# Fitting a helical minibinder to a pentapeptide repeat protein

The target is a pentapeptide repeat-containing protein from Nostoc sp., or possibly one domain of it.

Target sequence: MDGEELRRRYAAGEINFSGLNLSGVNISGSEPMEDVFINIDLSGINLSGANLTDTILAGANLTDANLSNTNLTGANLGQCKLIRANLSGANLTKACLDVVKFMDSDMRGAEL

The starting design is a minibinder of 71 residues: DEEEKREKAKEMLKELVENMTEKRIKKVVKELREMGIEDIDIVVIMLEVANESGDERAYELLLKLIKVLKQ

The predicted pose of the binder on its target:
């Protein structure tokens, strides 16, 4: 599943993307290297247990998202809203977290 | 014990919010590491401090801590 398909399914009301292998996928549609940030609404998305290695989530609204036990190694989460997001057990090694909003999020058991 | 160590860390981080210079941040991180507190636990404790207070400066410190810890 590529980023356009994920975005299309989410816009159609699909929320459960748990356990998927989305390694290297541009989920948000942003182009951070070209300073293009798209503030796509992914609030409430369930990505628990997904492989998000080297994904681009930059700029996304992940309010209320379930990112528990995800592999976010090398992912770009810059400028994300992670308000009330569940990041427990997530692997954030080498992830970009610049300008993230963390209000009421959960990072217990995560890795930096 | 572990609860006392966690509460001391919480107090140190609350005090750091009031004067969060780069030099003080690095000094506190070094002290917390010397107490045996893992880097992720520094972040979790700081996130608790920020969530309990709702203070924007506490969230600012959280981001600075993450940056220092990931160096």
């Amino acid at each position: 599943m590529d980023g356009e398909e994920l975005r299309r399914r989410y816009a159609a009301g699909e929320i459960n993307f748990s356990g998927l292998n989305l390694s290297g996928v541009n989920i948000s549609g942003s182009e951070p290297m070209e300073d293009v940030f798209i503030n796509i609404d992914l609030s409430g998305i369930n990505l628990s247990g997904a492989n998000l290695t080297d994904t681009i989530l930059a700029g996304a609204n992940l309010t209320d998202a379930n990112l528990s036990n995800t592999n976010l190694t090398g992912a770009n989460l810059g400028q994300c809203k992670l308000i009330r997001a569940n990041l427990s057990g997530a692997n954030l090694t080498k992830a970009c977290l610049d300008v993230v909003k963390f209000m009421d999020s959960d990072m217990r058991g995560a890795e930096l | 014990d572990e609860e006392e160590k966690r509460e001391k860390a919480k107090e140190m981080l609350k005090e750091l919010v009031e004067n969060m210079t780069e030099k003080r941040i690095k000094k506190v991180v070094k002290e917390l590491r010397e107490m045996g507190i893992e880097d992720i636990d520094i972040v979790v404790i700081m996130l608790e401090v920020a969530n309990e207070s709702g203070d924007e400066r506490a969230y600012e410190l959280l981001l600075k801590l993450i940056k220092v810890l990931k160096q």

The binder rests its third and fourth helices against loops near the target's C-terminus. On helix 3, I40 meets target A110 and L112, V43 and L47 lie against target M107, V44 touches target R108, and N51 hydrogen-bonds to the backbone of target D104. On helix 4, Y59, L62, L63 and I66 gather around target F102, while K70 hydrogen-bonds to the backbone of target L92 and L112.

All structures and binding effects here are computed, and none has been tested by experiment. Each step alters the binder and is compared with the working design, the best one so far.

## Helix 3 and its neighbors on helix 4

Will V43W/N51D let the binder engage the target more strongly? No, far less strongly, the prediction says. V43 lies against target M107 and N51 bonds to the backbone of target D104, but the variant has no reliable pose. Tryptophan's bulk or aspartate's charge could be responsible, and this step cannot separate them.

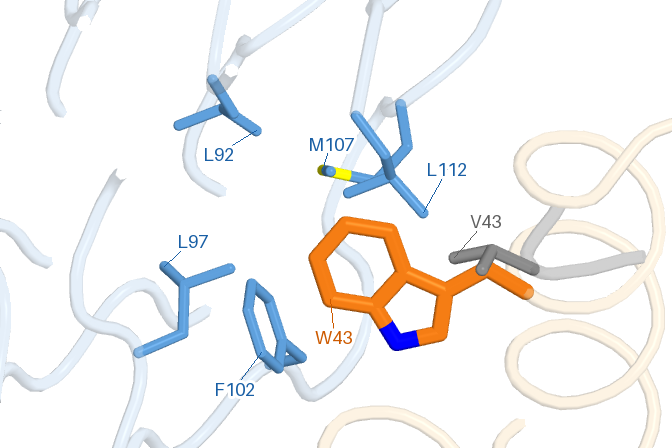
V43W near target F102, M107 and L112, with the old side chain gray, the new one orange and target residues blue. In every panel, a dashed line is a polar contact in that particular model; some don't hold up in repeat predictions, and the text doesn't count them.

Is L47V beneficial, detrimental or neutral? It is predicted to be highly detrimental. Leucine rests on target M107, whereas with valine the binder cannot be placed confidently. The shorter side chain, branched close to the backbone, may fit this hydrophobic surface poorly.

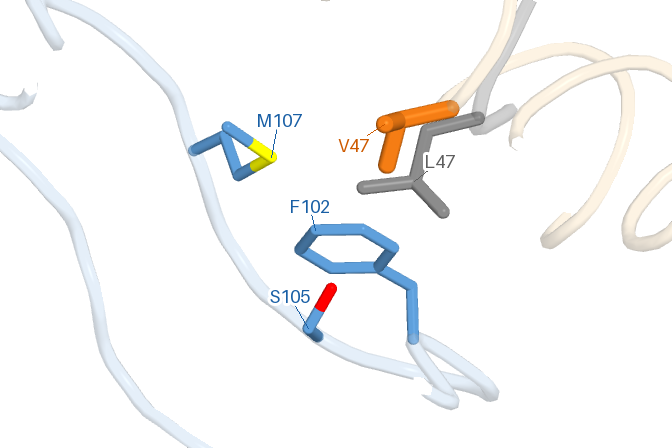
L47V beside target F102, S105 and M107.

Is it true that V44S would impair recognition of the target? True, and severely so in the model. Valine touches target R108, and serine leaves no trustworthy pose. Arginine has a nonpolar stem beneath its charged tip, which plausibly suits valine better than a small hydroxyl side chain.

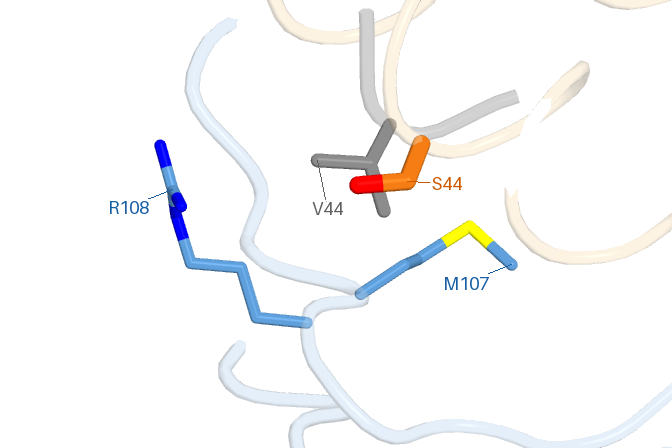
V44S beside target M107 and R108.

Does I40F/L63W improve binding, or is it a liability? It is a major predicted liability. I40 covers target A110 and L112, and L63 meets target F102. With rings at both positions the pose becomes uncertain, perhaps through crowding at either one.

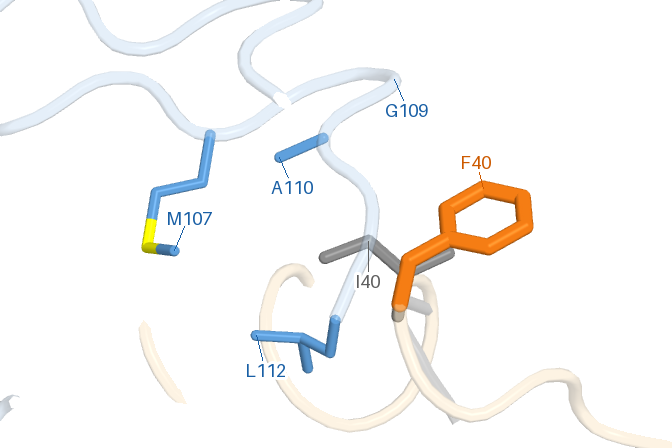
I40F near target M107, A110 and L112.

Does E48K/Y59Q reduce the binder's affinity for the target? Yes, predicted affinity falls, and no dependable pose emerges. E48 only grazes target R108, while Y59 lies against target F102 and M103. Lysine might repel the arginine, or glutamine might be a poor substitute for the aromatic ring.

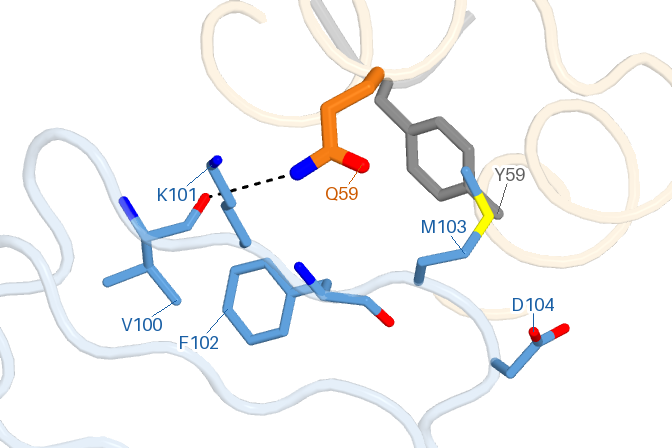
Y59Q near target F102, M103 and D104.

Will V43A let the binder engage the target more strongly? Yes, more strongly in the model, so it enters the working design. Valine presses against target M107, while alanine just brushes that residue and target L112. Less contact is favored here, possibly because a smaller side chain lets the surrounding helix settle more comfortably.

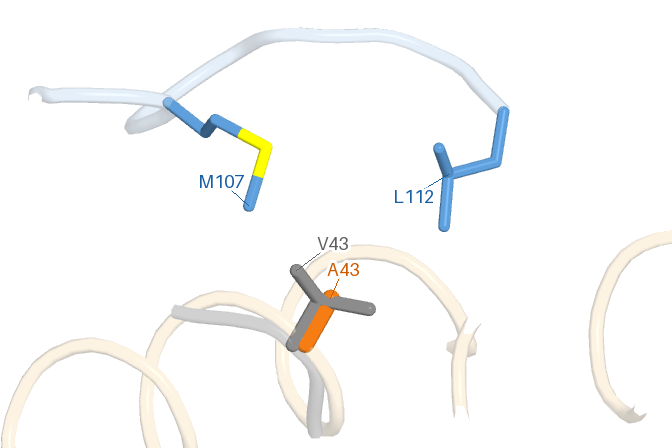
V43A beside target M107 and L112.

Is A43G/L47F beneficial, detrimental or neutral? Strongly detrimental, by prediction. A43 lightly touches target M107 and L112, and L47 rests on that methionine, but the variant cannot be positioned reliably. Glycine may loosen the helix, or phenylalanine may be the wrong shape for leucine's space.

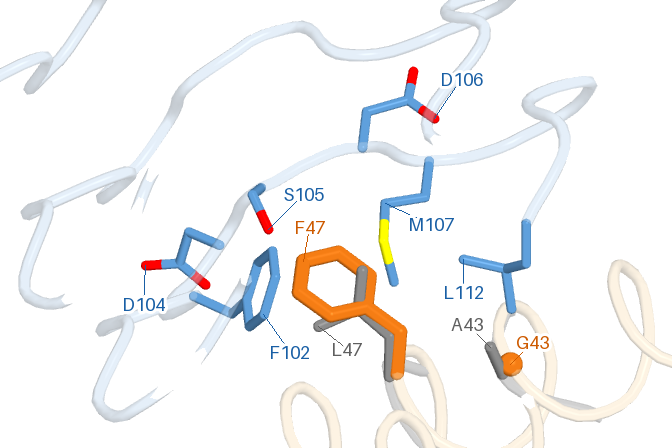
A43G/L47F, laid onto the earlier design's pose, near target F102, M107 and L112.

Is it true that I40V would impair recognition? True, modeled recognition declines. Isoleucine reaches both target A110 and L112, whereas valine keeps only the alanine. L47 picks up a contact with target D106, but this apparently does not make up for the shorter reach.

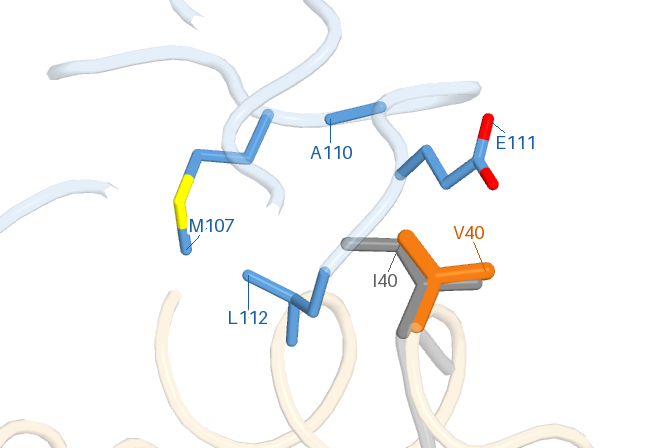
I40V beside target A110 and L112.

## Helix 4 and the target loop from L92 to F102

Does D1S/K70Q improve binding, or is it a liability? It improves predicted binding, and both changes are carried forward. Position 1, in a loop, makes no lasting target contact before or after. K70 hydrogen-bonds to the backbone of target L92 and L112, while Q70 bonds to that of target L92 and A95. An amide can both donate and accept hydrogen bonds, making glutamine a plausible contributor, though it is not tested alone.

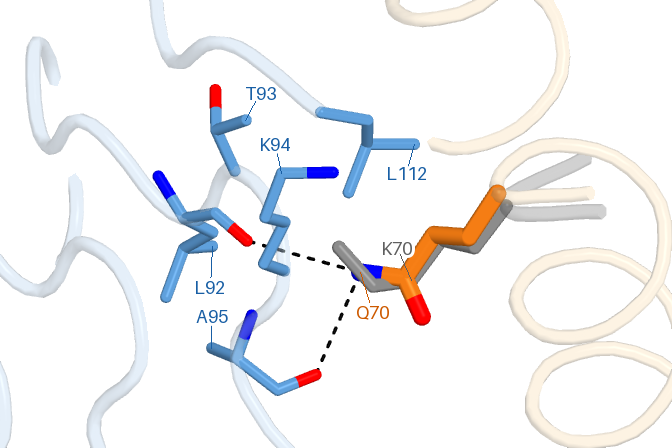
K70Q near target L92, A95 and L112.

Does L63Y reduce the binder's affinity? Yes, it sharply reduces the computed affinity. In the working design, L63 nestles against target V99, V100 and F102. Tyrosine instead meets target D98 and V99, suggesting that its larger ring cannot take leucine's place on the hydrophobic patch.

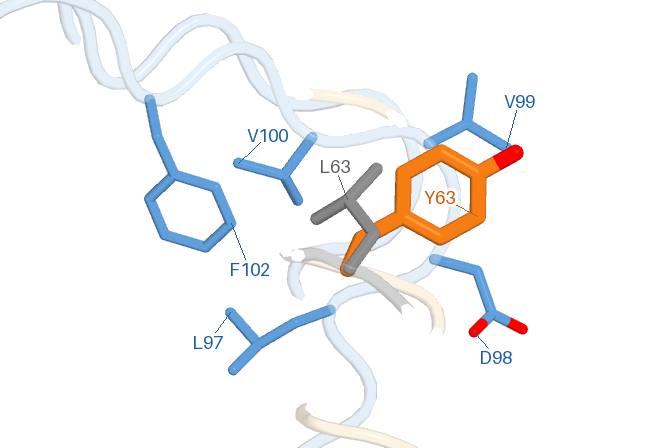
L63Y near target D98, V99, V100 and F102.

## The surfaces around target M107 and D98

Will L47Y/K67Q let the binder engage the target more strongly? No, much less strongly in the model, with no convincing pose. L47 contacts target M107, and K67 forms a salt bridge with target D98. The step adds a bulky ring at one site and removes the positive charge at the other, and either could hurt.

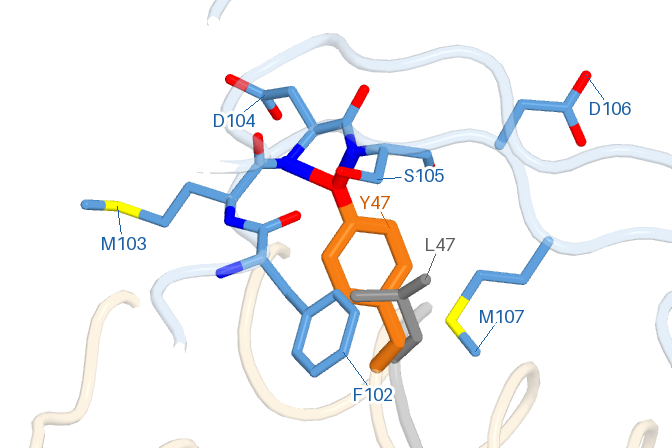
L47Y near target F102, S105 and M107.

Is L47I beneficial, detrimental or neutral? It is expected to be very detrimental. Isoleucine still touches target M107, yet Y59 loses target F102 and I66 loses target L97. Since leucine and isoleucine are the same size, branching seems to matter, with effects that spread to helix 4.

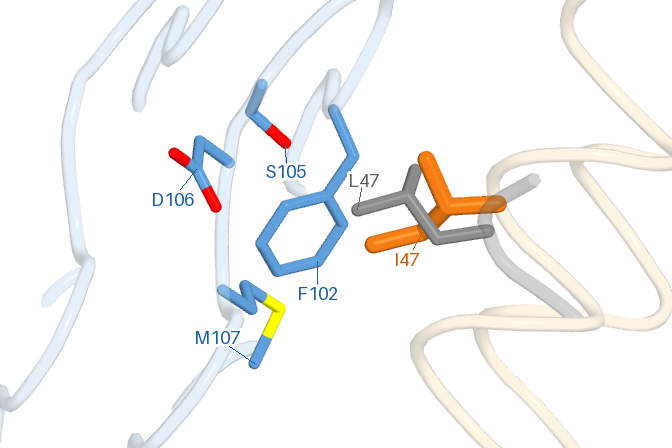
L47I beside target F102, S105 and M107.

Is it true that L47A/K67R would impair recognition? True, the predicted loss is large. Alanine scarcely reaches target M107, and arginine, although positive, does not keep lysine's salt bridge to target D98. I66 gains contact with target M107, evidently without compensating.

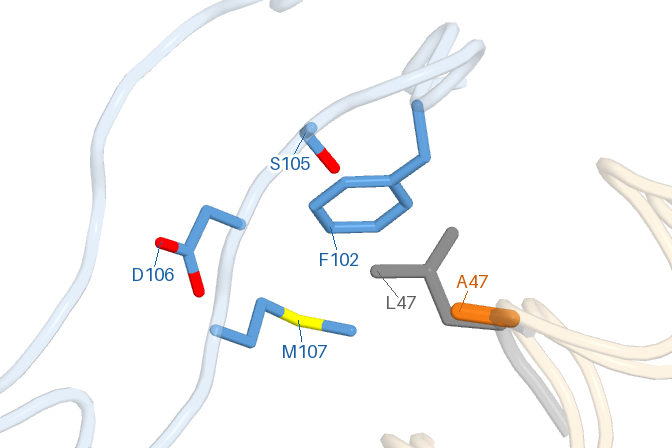
L47A near target F102, S105 and M107.

## The edges of the interface

Does Q70S improve binding, or is it a liability? In the model it is a liability. Glutamine hydrogen-bonds to the backbone of target L92 and A95, whereas serine merely skims target L112. Serine is polar too, but probably too short to span the gap.

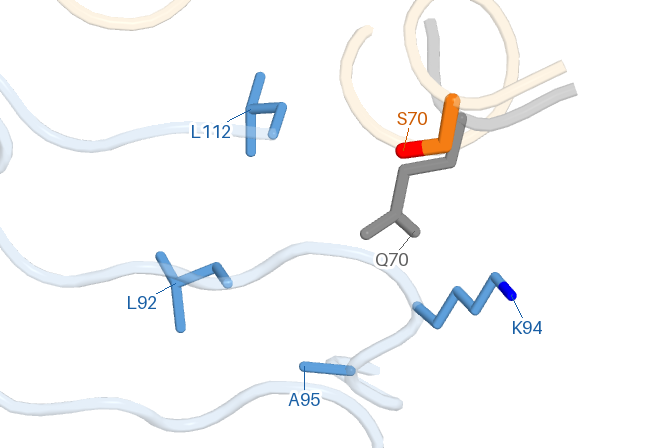
Q70S near target L92, A95 and L112.

Does A43L/Y59S reduce the binder's affinity? Yes, predicted affinity drops steeply. Leucine turns alanine's light touch into firmer contact with target L112, which Q70 also gains but I40 loses. Serine gives up tyrosine's contact with target F102 and only grazes target M103. Crowding at 43, the missing ring at 59, or both may be the cause.

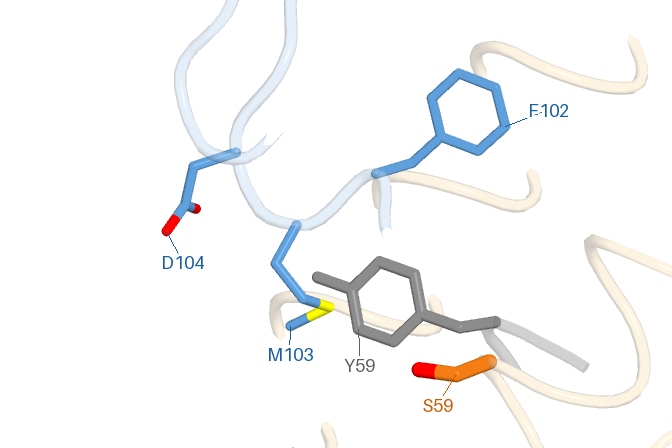
Y59S near target F102, M103 and D104.

Will M20Q/N51D let the binder engage the target more strongly? Yes, far more strongly by prediction, and both changes are kept. Loop position 20 has no persistent target contact in either form. D51 retains asparagine's hydrogen bond to the backbone of target D104, despite bringing like charges together. L47 gains target S105, while Y59 loses target F102. These contacts do not explain so large a gain, and neither change can be credited alone. The result does suggest that tryptophan was the trouble in V43W/N51D.

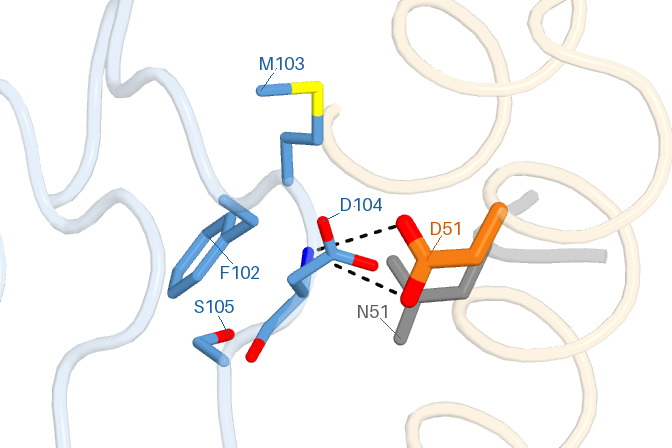
N51D near target M103, D104 and S105.

## What this target wants from a binder

The best design overall carries D1S/M20Q/V43A/N51D/K70Q. It is predicted to bind far better than the start, with a confidently modeled interface.

Final sequence: SEEEKREKAKEMLKELVENQTEKRIKKVVKELREMGIEDIDIAVIMLEVADESGDERAYELLLKLIKVLQQ

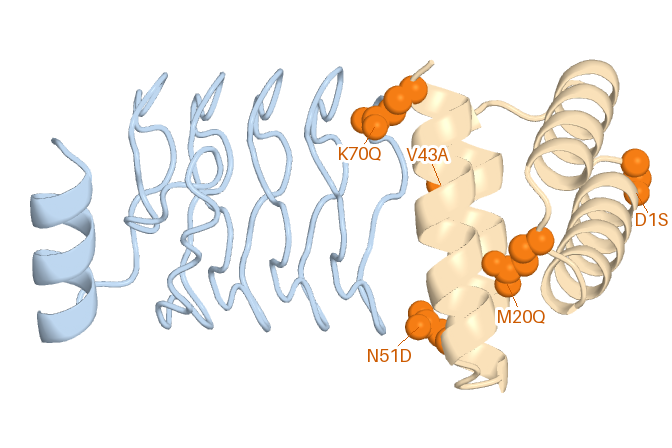
The whole final complex, with the target pale blue, the binder pale orange and side chains that differ from the start as orange spheres.

On helix 3, the predictions favor a closely fitted nonpolar face: isoleucine at 40 to reach target A110 and L112, valine at 44 against target M107 and R108, and a small alanine at 43. Leucine at 47, against target F102, S105 and M107, looks especially hard to replace, since even isoleucine and valine fare badly.

On helix 4, they favor leucine at 63 against target V99 and F102. L62 and I66 also cover that phenylalanine, and L69 meets target L112, though none of these is varied. Tyrosine at 59, against target M103, and lysine at 67, paired with target D98, look worth keeping, but are replaced only in paired changes.

At the edges, the modeled preference is for polar side chains that reach the target's backbone: glutamine at 70 for target L92 and A95, and aspartate at 51, in the company of Q20, for target D104. The predictions disfavor shortening 40 or 70, serine at 44, and every variant tried with a new aromatic ring at 40, 43, 47 or 63.